# Mutating a nanobody against a DjlA domain protein

The target is a co-chaperone DjlA N-terminal domain-containing protein from unclassified Myxococcales.

Target sequence: MIPDERVAYALAAWKRFDESVPDTLLRAVAGAFVLVATCDGDLSDSEANRFLEMLGSKADALSPLDFDELSQTFQDLSGAMISDPGDGRRLALEYVARVKDTPQYAELVSGAAQIAASADGRIELVEEKVMGNIRDALGIPRPK

Starting nanobody, numbered sequentially along the chain: EVQLVESGGGLVQAGGSLRLSCVASGIIIGKRALAWYRQPPGNERDWVATIGRRGTNYADSVKGRFTVSRDNAKNTLYLQMNSLEPEDTATYYCWDYRNNIWGQGTLVTVSS

Here is the predicted structure of the unmutated complex.
Amino acid sequence: MIPDERVAYALAAWKRFDESVPDTLLRAVAGAFVLVATCDGDLSDSEANRFLEMLGSKADALSPLDFDELSQTFQDLSGAMISDPGDGRRLALEYVARVKDTPQYAELVSGAAQIAASADGRIELVEEKVMGNIRDALGIPRPK
Amino acid sequence: EVQLVESGGGLVQAGGSLRLSCVASGIIIGKRALAWYRQPPGNERDWVATIGRRGTNYADSVKGRFTVSRDNAKNTLYLQMNSLEPEDTATYYCWDYRNNIWGQGTLVTVSS
Repeated sequence: MIPDERVAYALAAWKRFDESVPDTLLRAVAGAFVLVATCDGDLSDSEANRFLEMLGSKADALSPLDFDELSQTFQDLSGAMISDPGDGRRLALEYVARVKDTPQYAELVSGAAQIAASADGRIELVEEKVMGNIRDALGIPRPK
Repeated sequence: EVQLVESGGGLVQAGGSLRLSCVASGIIIGKRALAWYRQPPGNERDWVATIGRRGTNYADSVKGRFTVSRDNAKNTLYLQMNSLEPEDTATYYCWDYRNNIWGQGTLVTVSS
């Protein structure tokens, strides 16, 4: 399990973000969330939307995000993932990669993935199956 | 204060139709993302449909039978339910994504 300090750090970073969230950052967060939601390989529309409902109940943690727009972007990506898992995964990683040149945004996206995984109770599985690919897309070194 | 109030639930025979309403106050629904969820007795809440800026999306179990719409003049979201089945029995909720606000729910019971 990722230490409570890493999730707490990620939460604090999002809370300190006091600008409008640019569209590229929002889409990267949506991409990371879809990847977290599919960490065990299976995804139905019901499962994707239950995951999204869970994220909405934790909205304080990610309060700078426009959850209206985030939810619609998430649903577009999760629909693509359900239709064609390989192409959907590639698209989600592409959205994540769009922020790799902005280190602050890359860290926010990595932190958002960890916050979501922790809230979903699957942080160990997400670290095993998904976080390496997210970190690679973001240009962030994988932890040892 | 944002409120969502559902109505229109009731008893209906299988094969029947029902229209649910969700009246919003404290927000203007406009093109805002809103959803219908349902909670079958003894089960978790399940997503039914979303309406937003880019259109609507439906759970596979309701596609072709349910239609979401909104009437901005009445600040109201609708769920038209056709060809109802006993499996559709649930308390139906509307949800505002931006504020994470739920209505109180309206019970739909579909008898065989």

All structures and binding outcomes here were computed by a model, and none was measured.

1. The first design changed the nanobody's Arg32 to Lys in CDR1, where the arginine only grazed the target's Asp68. Predicted binding was reduced, and the starting sequence remained the template. The model could not place the variant reliably, and such a faint original contact does little to explain the loss.

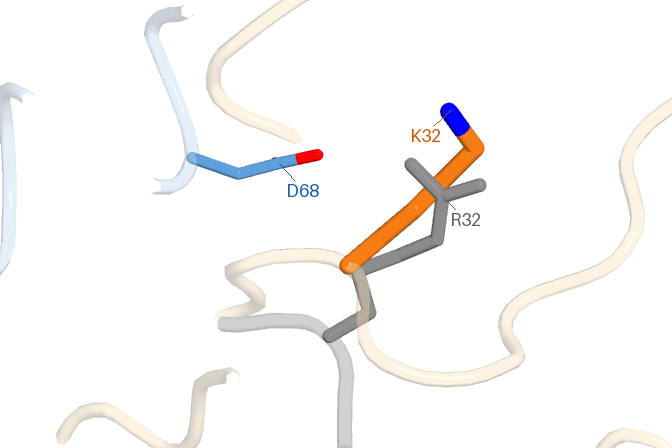
Arg32 to Lys near target Asp68, with the old side chain in gray, the new one in orange and the target in blue. These views use one predicted model apiece and draw its polar contacts as dashes; only those that persist from model to model count as bonds in the text.

2. At the same position beside target Asp68, this design changed Arg32 to Gly. It ranked far worse than the template, with no dependable binding mode. Glycine removes the side chain and frees the backbone, so the loop may have become harder to hold in shape.

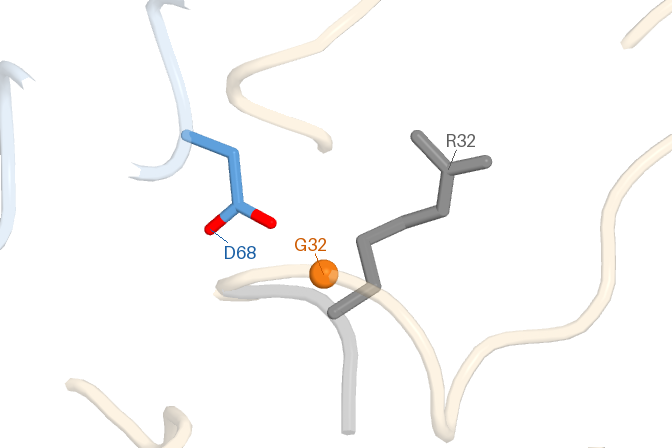
Arg32 to Gly, overlaid on the template's pose near target Asp68.

3. Next came Arg98 to Lys in CDR3. The arginine formed salt bridges with target Asp66 and Asp68 and rested against the latter. The mutation was predicted to be deleterious, left the pose uncertain and was dropped. Lysine keeps the charge, but may be less able than arginine's broad guanidinium group to span neighboring carboxylates.

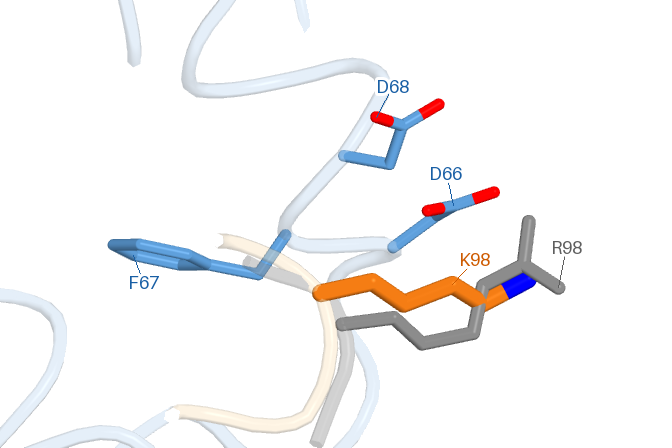
Arg98 to Lys beside target Asp66, Phe67 and Asp68.

4. This design paired Gly52 to Ser with Arg54 to Thr in CDR2. Gly52 brushed target Gln72. Arg54 made salt bridges to target Glu69 and Asp76 and a hydrogen bond to the Gln72 backbone, though it sat near the like-charged Arg27. Predicted affinity decreased sharply, and no reliable pose emerged. Losing the salt bridges is a plausible cause, but serine might also have crowded the loop.

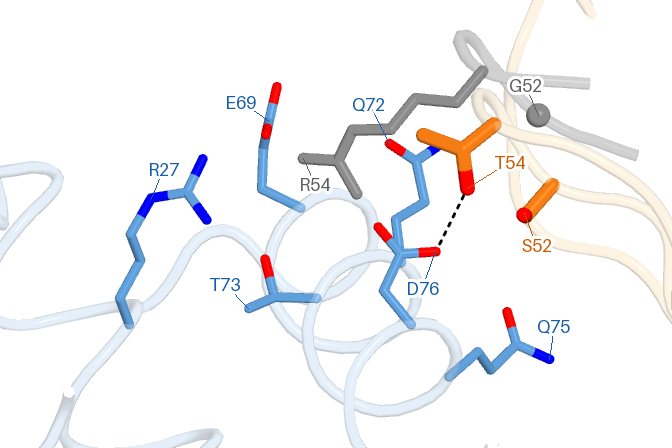
Gly52 to Ser and Arg54 to Thr, with target residues including Glu69, Gln72 and Asp76.

5. Three mutations came together: Arg32 to Lys, Gly55 to Asp and Asn100 to Lys. Arg32 grazed target Asp68, Gly55 in CDR2 had no lasting contact, and Asn100 in CDR3 lay against target Gly56 and hydrogen-bonded to its backbone. Predicted binding was greatly improved, and this design became the template.

The nanobody shifted on the target. Lys32 formed a salt bridge with target Asp68, and Asp55 hydrogen-bonded to Gln72 despite the nearby negative charge of Asp76. Lys100 only skimmed target Gly56, Ser57 and Asp60. In the framework, Tyr37 exchanged its bond to the backbone of target Asn49 for new hydrogen bonds with Asn49 and Glu53, and Trp47 also bonded to Asn49. The nanobody's Ala33 lost contacts with target Asp68 and Gln72. The new seating may explain the gain, but no single mutation can be credited, and Lys32 alone had ranked worse.

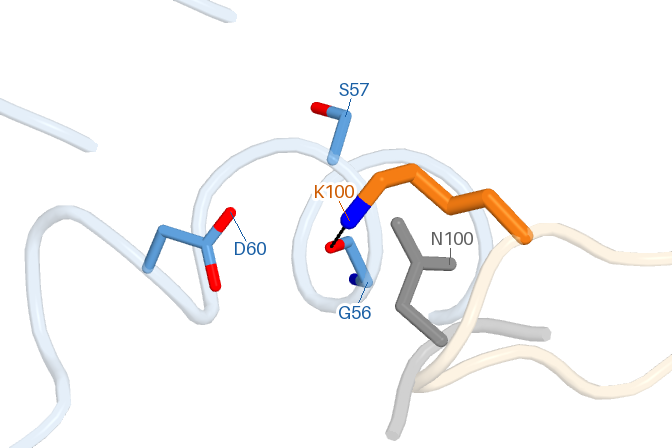
Asn100 to Lys near target Gly56, Ser57 and Asp60.

6. The next mutation was Asp55 to Thr, replacing the residue that bonded to target Gln72 and sat close to Asp76. Predicted affinity increased substantially, and the threonine was carried forward. It kept the hydrogen bond and also nestled against Gln72, while Lys32 settled against target Asp68. A neutral hydroxyl probably suits this spot because it can bond without repelling Asp76.

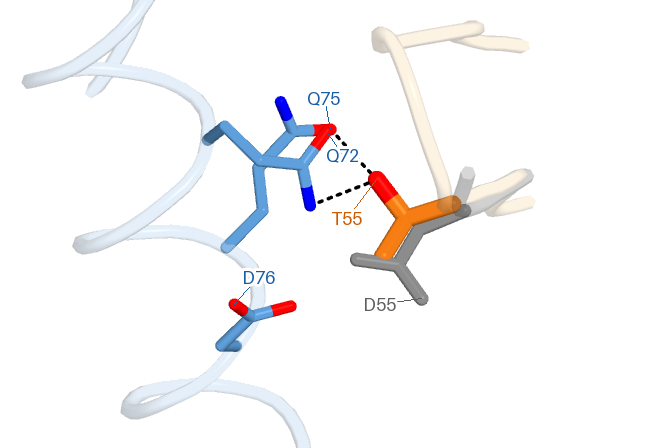
Asp55 to Thr among target Gln72, Gln75 and Asp76.

7. This design changed Gly30 to Ser, at a CDR1 position with no persistent target contact. Predicted binding was essentially unchanged, so the template kept its glycine. The serine stayed clear of the target too, which probably explains the neutral result. A salt bridge appeared between the nanobody's Arg54 and target Glu69, without evident benefit.

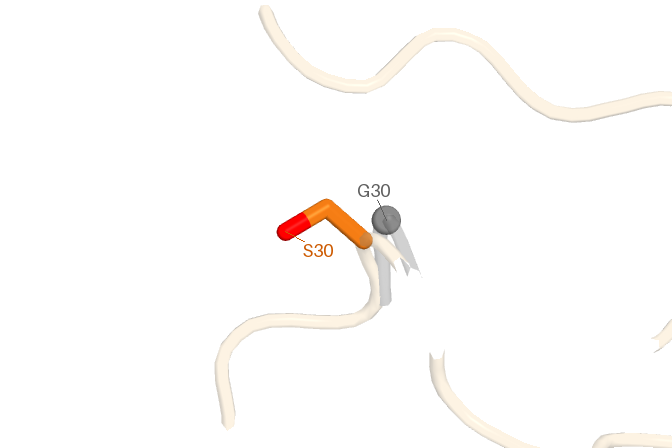
Gly30 to Ser, with no target residue close enough to be drawn.

8. Ala33 to Leu in CDR1 was combined with Arg53 to Ala in CDR2. Ala33 had only light contact with target Phe67, Asp68 and Ser71. Arg53 made a salt bridge to target Glu69, lay against Gln72 and bonded to it through its own backbone. The pair was predicted to stabilize the complex, and both mutations entered the template.

Leu33 filled space against target Leu52, Phe67 and Ser71, Ala53 preserved the Gln72 contacts, and the nanobody's Asn57 gained a hydrogen bond to target Gln75. The Glu69 salt bridge disappeared, as did the one between Lys32 and target Asp68. Better hydrophobic packing may have outweighed those losses, although neither mutation was tested alone.

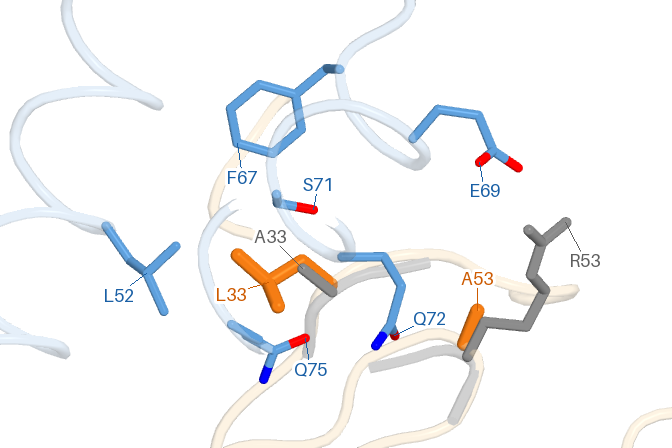
Ala33 to Leu and Arg53 to Ala, with target residues including Leu52, Phe67, Glu69, Ser71 and Gln72.

9. In CDR3, this design made Tyr97 to Glu and Arg98 to Leu. Tyr97 hydrogen-bonded to target Asn49 and pressed against Leu52, Glu53 and Phe67. Arg98 by now lay along target Ala59 and Phe67, with a salt bridge to Asp60. The design ranked much worse, and its placement was uncertain. Trading an aromatic ring for an acid while removing a positive charge probably suited this acidic, partly hydrophobic surface poorly.

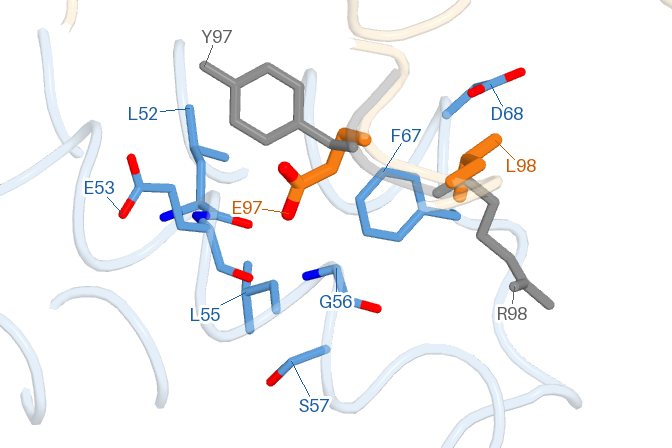
Tyr97 to Glu and Arg98 to Leu, overlaid on the template's pose near target residues including Leu52, Glu53 and Phe67.

10. Tyr97 to Ala, on its own, removed the side chain that reached target Asn49, Leu52, Glu53 and Phe67. Predicted binding was reduced, and the template kept tyrosine. Alanine made only glancing contact with target Glu53 and Gly56. New hydrogen bonds from the nanobody's Trp95 to target Glu53 and from its Thr55 backbone to Gln75 apparently could not make up for the missing ring and hydroxyl.

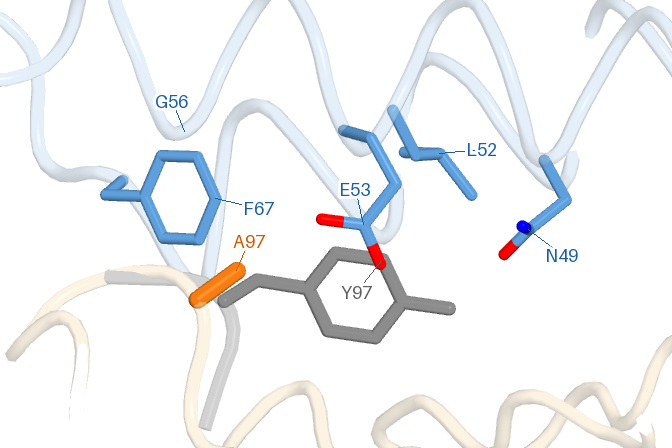
Tyr97 to Ala, with target Asn49, Leu52, Glu53, Gly56 and Phe67.

11. This design combined Leu33 to Arg, Arg54 to Lys and Asn57 to Gly. Leu33 sat against target Leu52, Phe67 and Ser71. Arg54 contacted target Gln72 and made a salt bridge to Asp76, and Asn57 bonded to Gln75. The set was predicted to be strongly deleterious and gave no trustworthy pose. A charge on the hydrophobic patch could be responsible, as could weaker polar contacts from CDR2.

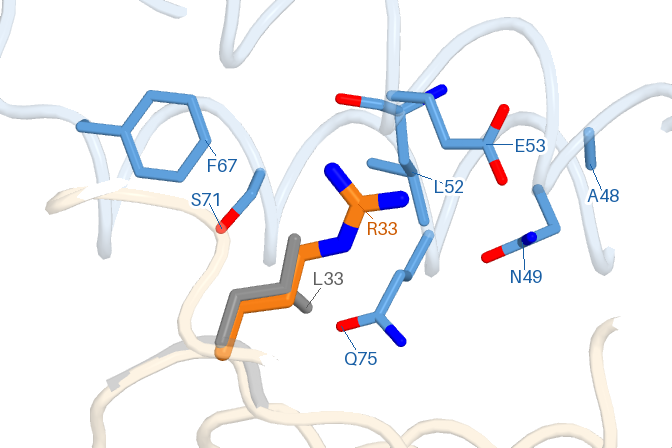
Leu33 to Arg, overlaid on the template's pose near target residues including Leu52, Phe67 and Ser71.

12. The mutations here were Leu33 to Val, Arg54 to Pro and Arg98 to Val. Leu33 covered the target's Leu52 and Phe67 patch, while the arginines paired with target Asp76 and Asp60, respectively. Predicted affinity fell steeply. Val33 reached only target Ser71, Pro54 hardly met Asp76, and Val98 retained just Phe67. The nanobody's Ala53 and Thr55 also lost hydrogen bonds to target Gln72. Shorter, uncharged side chains seem to have given up more than was recovered through new contacts from Lys31 and Lys32 to target Gln72 and Asp68.

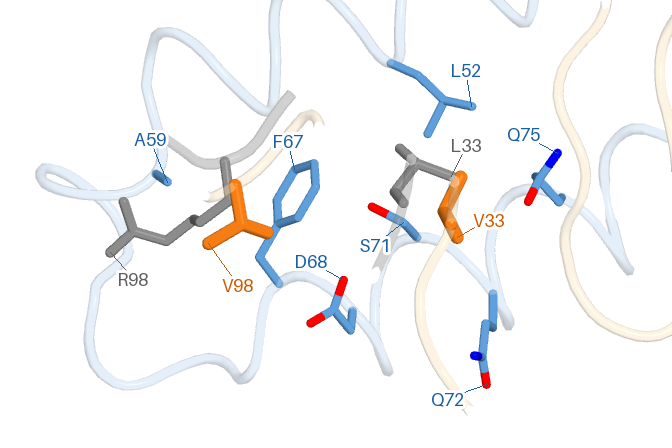
Leu33 to Val and Arg98 to Val, with target residues including Leu52, Ala59, Phe67 and Ser71.

13. Tyr58 to Asn in CDR2 accompanied Tyr97 to Glu. Tyr58 had skimmed target Asp45, and Tyr97 had engaged Asn49, Leu52, Glu53 and Phe67. This design ranked worse than the template. Asn58 made a backbone hydrogen bond to target Asp45, and Glu97 lay against Gly56 and Phe67, but neither position 97 nor Tyr37 still bonded to target Asn49. Losing the ring at 97 is a likely contributor, consistent with the alanine result.

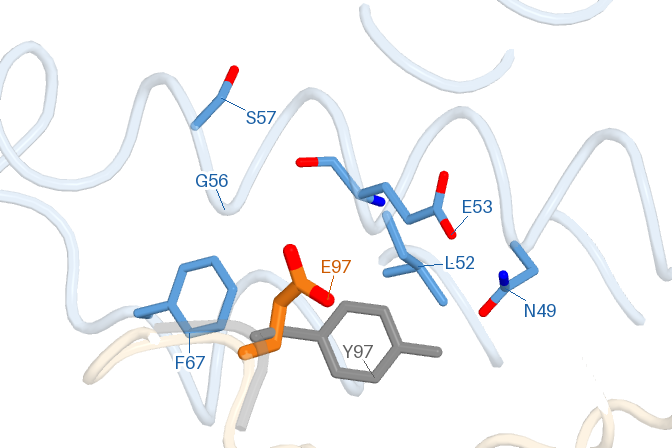
Tyr97 to Glu, with target residues including Asn49, Leu52, Gly56 and Phe67.

14. This design made Lys32 to Ser, Leu33 to Ile and Arg98 to Trp. Lys32 lightly touched target Asp68, Leu33 met Leu52, Phe67 and Ser71, and Arg98 met Ala59, Phe67 and Asp60. The combination was predicted to destabilize the complex severely, and the model found no convincing pose. Removing positive charges near target aspartates may have hurt, though the altered side-chain shapes could also matter.

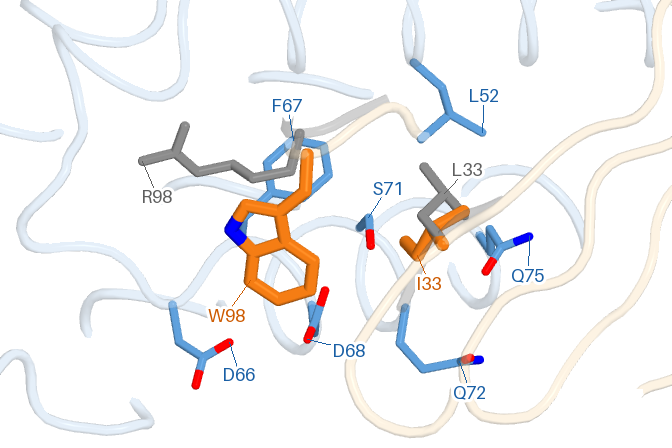
Leu33 to Ile and Arg98 to Trp, overlaid on the template's pose near target residues including Leu52, Asp66, Phe67 and Asp68.

15. Leu33 to Ile was joined by Thr50 to Gln and Gly52 to Leu in CDR2. Leu33 rested on target Leu52, Phe67 and Ser71, Thr50 bonded to Asn49, and Gly52 brushed Gln72 and Gln75. Predicted binding was greatly reduced. Ile33 and Gln50 preserved their positions' contacts, and Ile33 added a backbone bond to target Asp68. Leu52 of the nanobody pressed against target Ser71, Gln72 and Gln75, while Ala53, Thr55 and Asn57 lost contacts with those glutamines. The added bulk may have displaced CDR2, but its effect was not isolated.

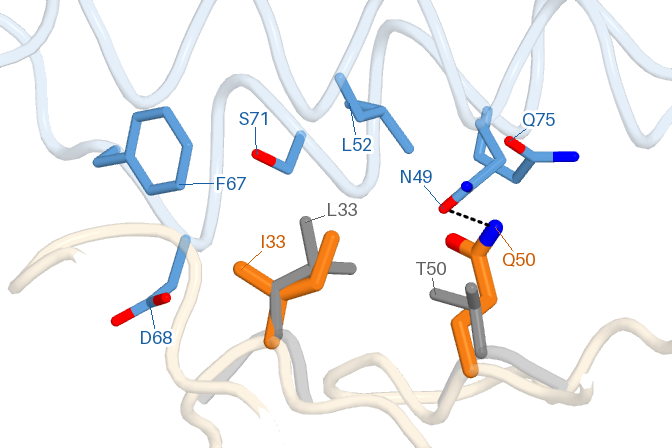
Leu33 to Ile and Thr50 to Gln, with target residues including Asn49, Leu52, Phe67 and Ser71.

The best overall was design 8, which ranked far better than the start and had a confidently predicted interface. It carries Arg32 to Lys, Ala33 to Leu, Arg53 to Ala, Gly55 to Thr and Asn100 to Lys.

Final sequence: EVQLVESGGGLVQAGGSLRLSCVASGIIIGKKLLAWYRQPPGNERDWVATIGARTTNYADSVKGRFTVSRDNAKNTLYLQMNSLEPEDTATYYCWDYRNKIWGQGTLVTVSS

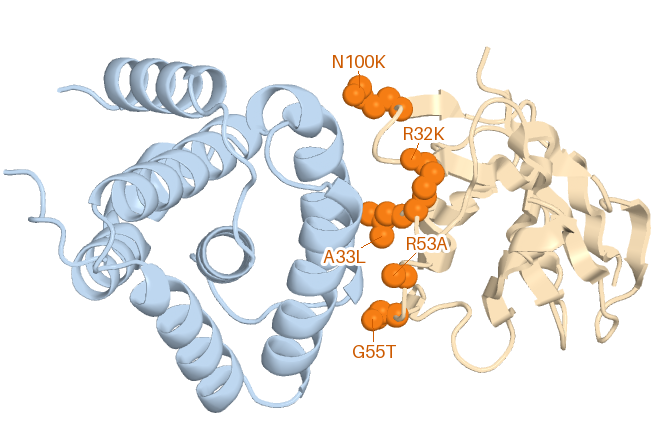
The final complex, with the target in pale blue, the nanobody in pale orange and the side chains that differ from the start as orange spheres.

The predictions favor covering the target's Leu52 and Phe67 with a leucine at nanobody position 33 and a tyrosine at 97. Around this patch, they favor hydrogen-bonding side chains: Tyr37, Trp47, Thr50 and Tyr97 for target Asn49, Thr55 for Gln72 and Asn57 for Gln75. Alanine suffices at 53, where the backbone bonds to target Gln72. Positive charges meet the target's acids, with Arg54 at Asp76, Arg98 at Asp60 and Lys63 at Asp45.

The clearest things to avoid are an acid at nanobody position 55 and loss of the ring at 97. The predictions also favor keeping Arg98, since even lysine ranked worse there in the starting design. Every design that replaced Gly52 or Arg54, or swapped out Leu33, ranked far worse, though always with other mutations present.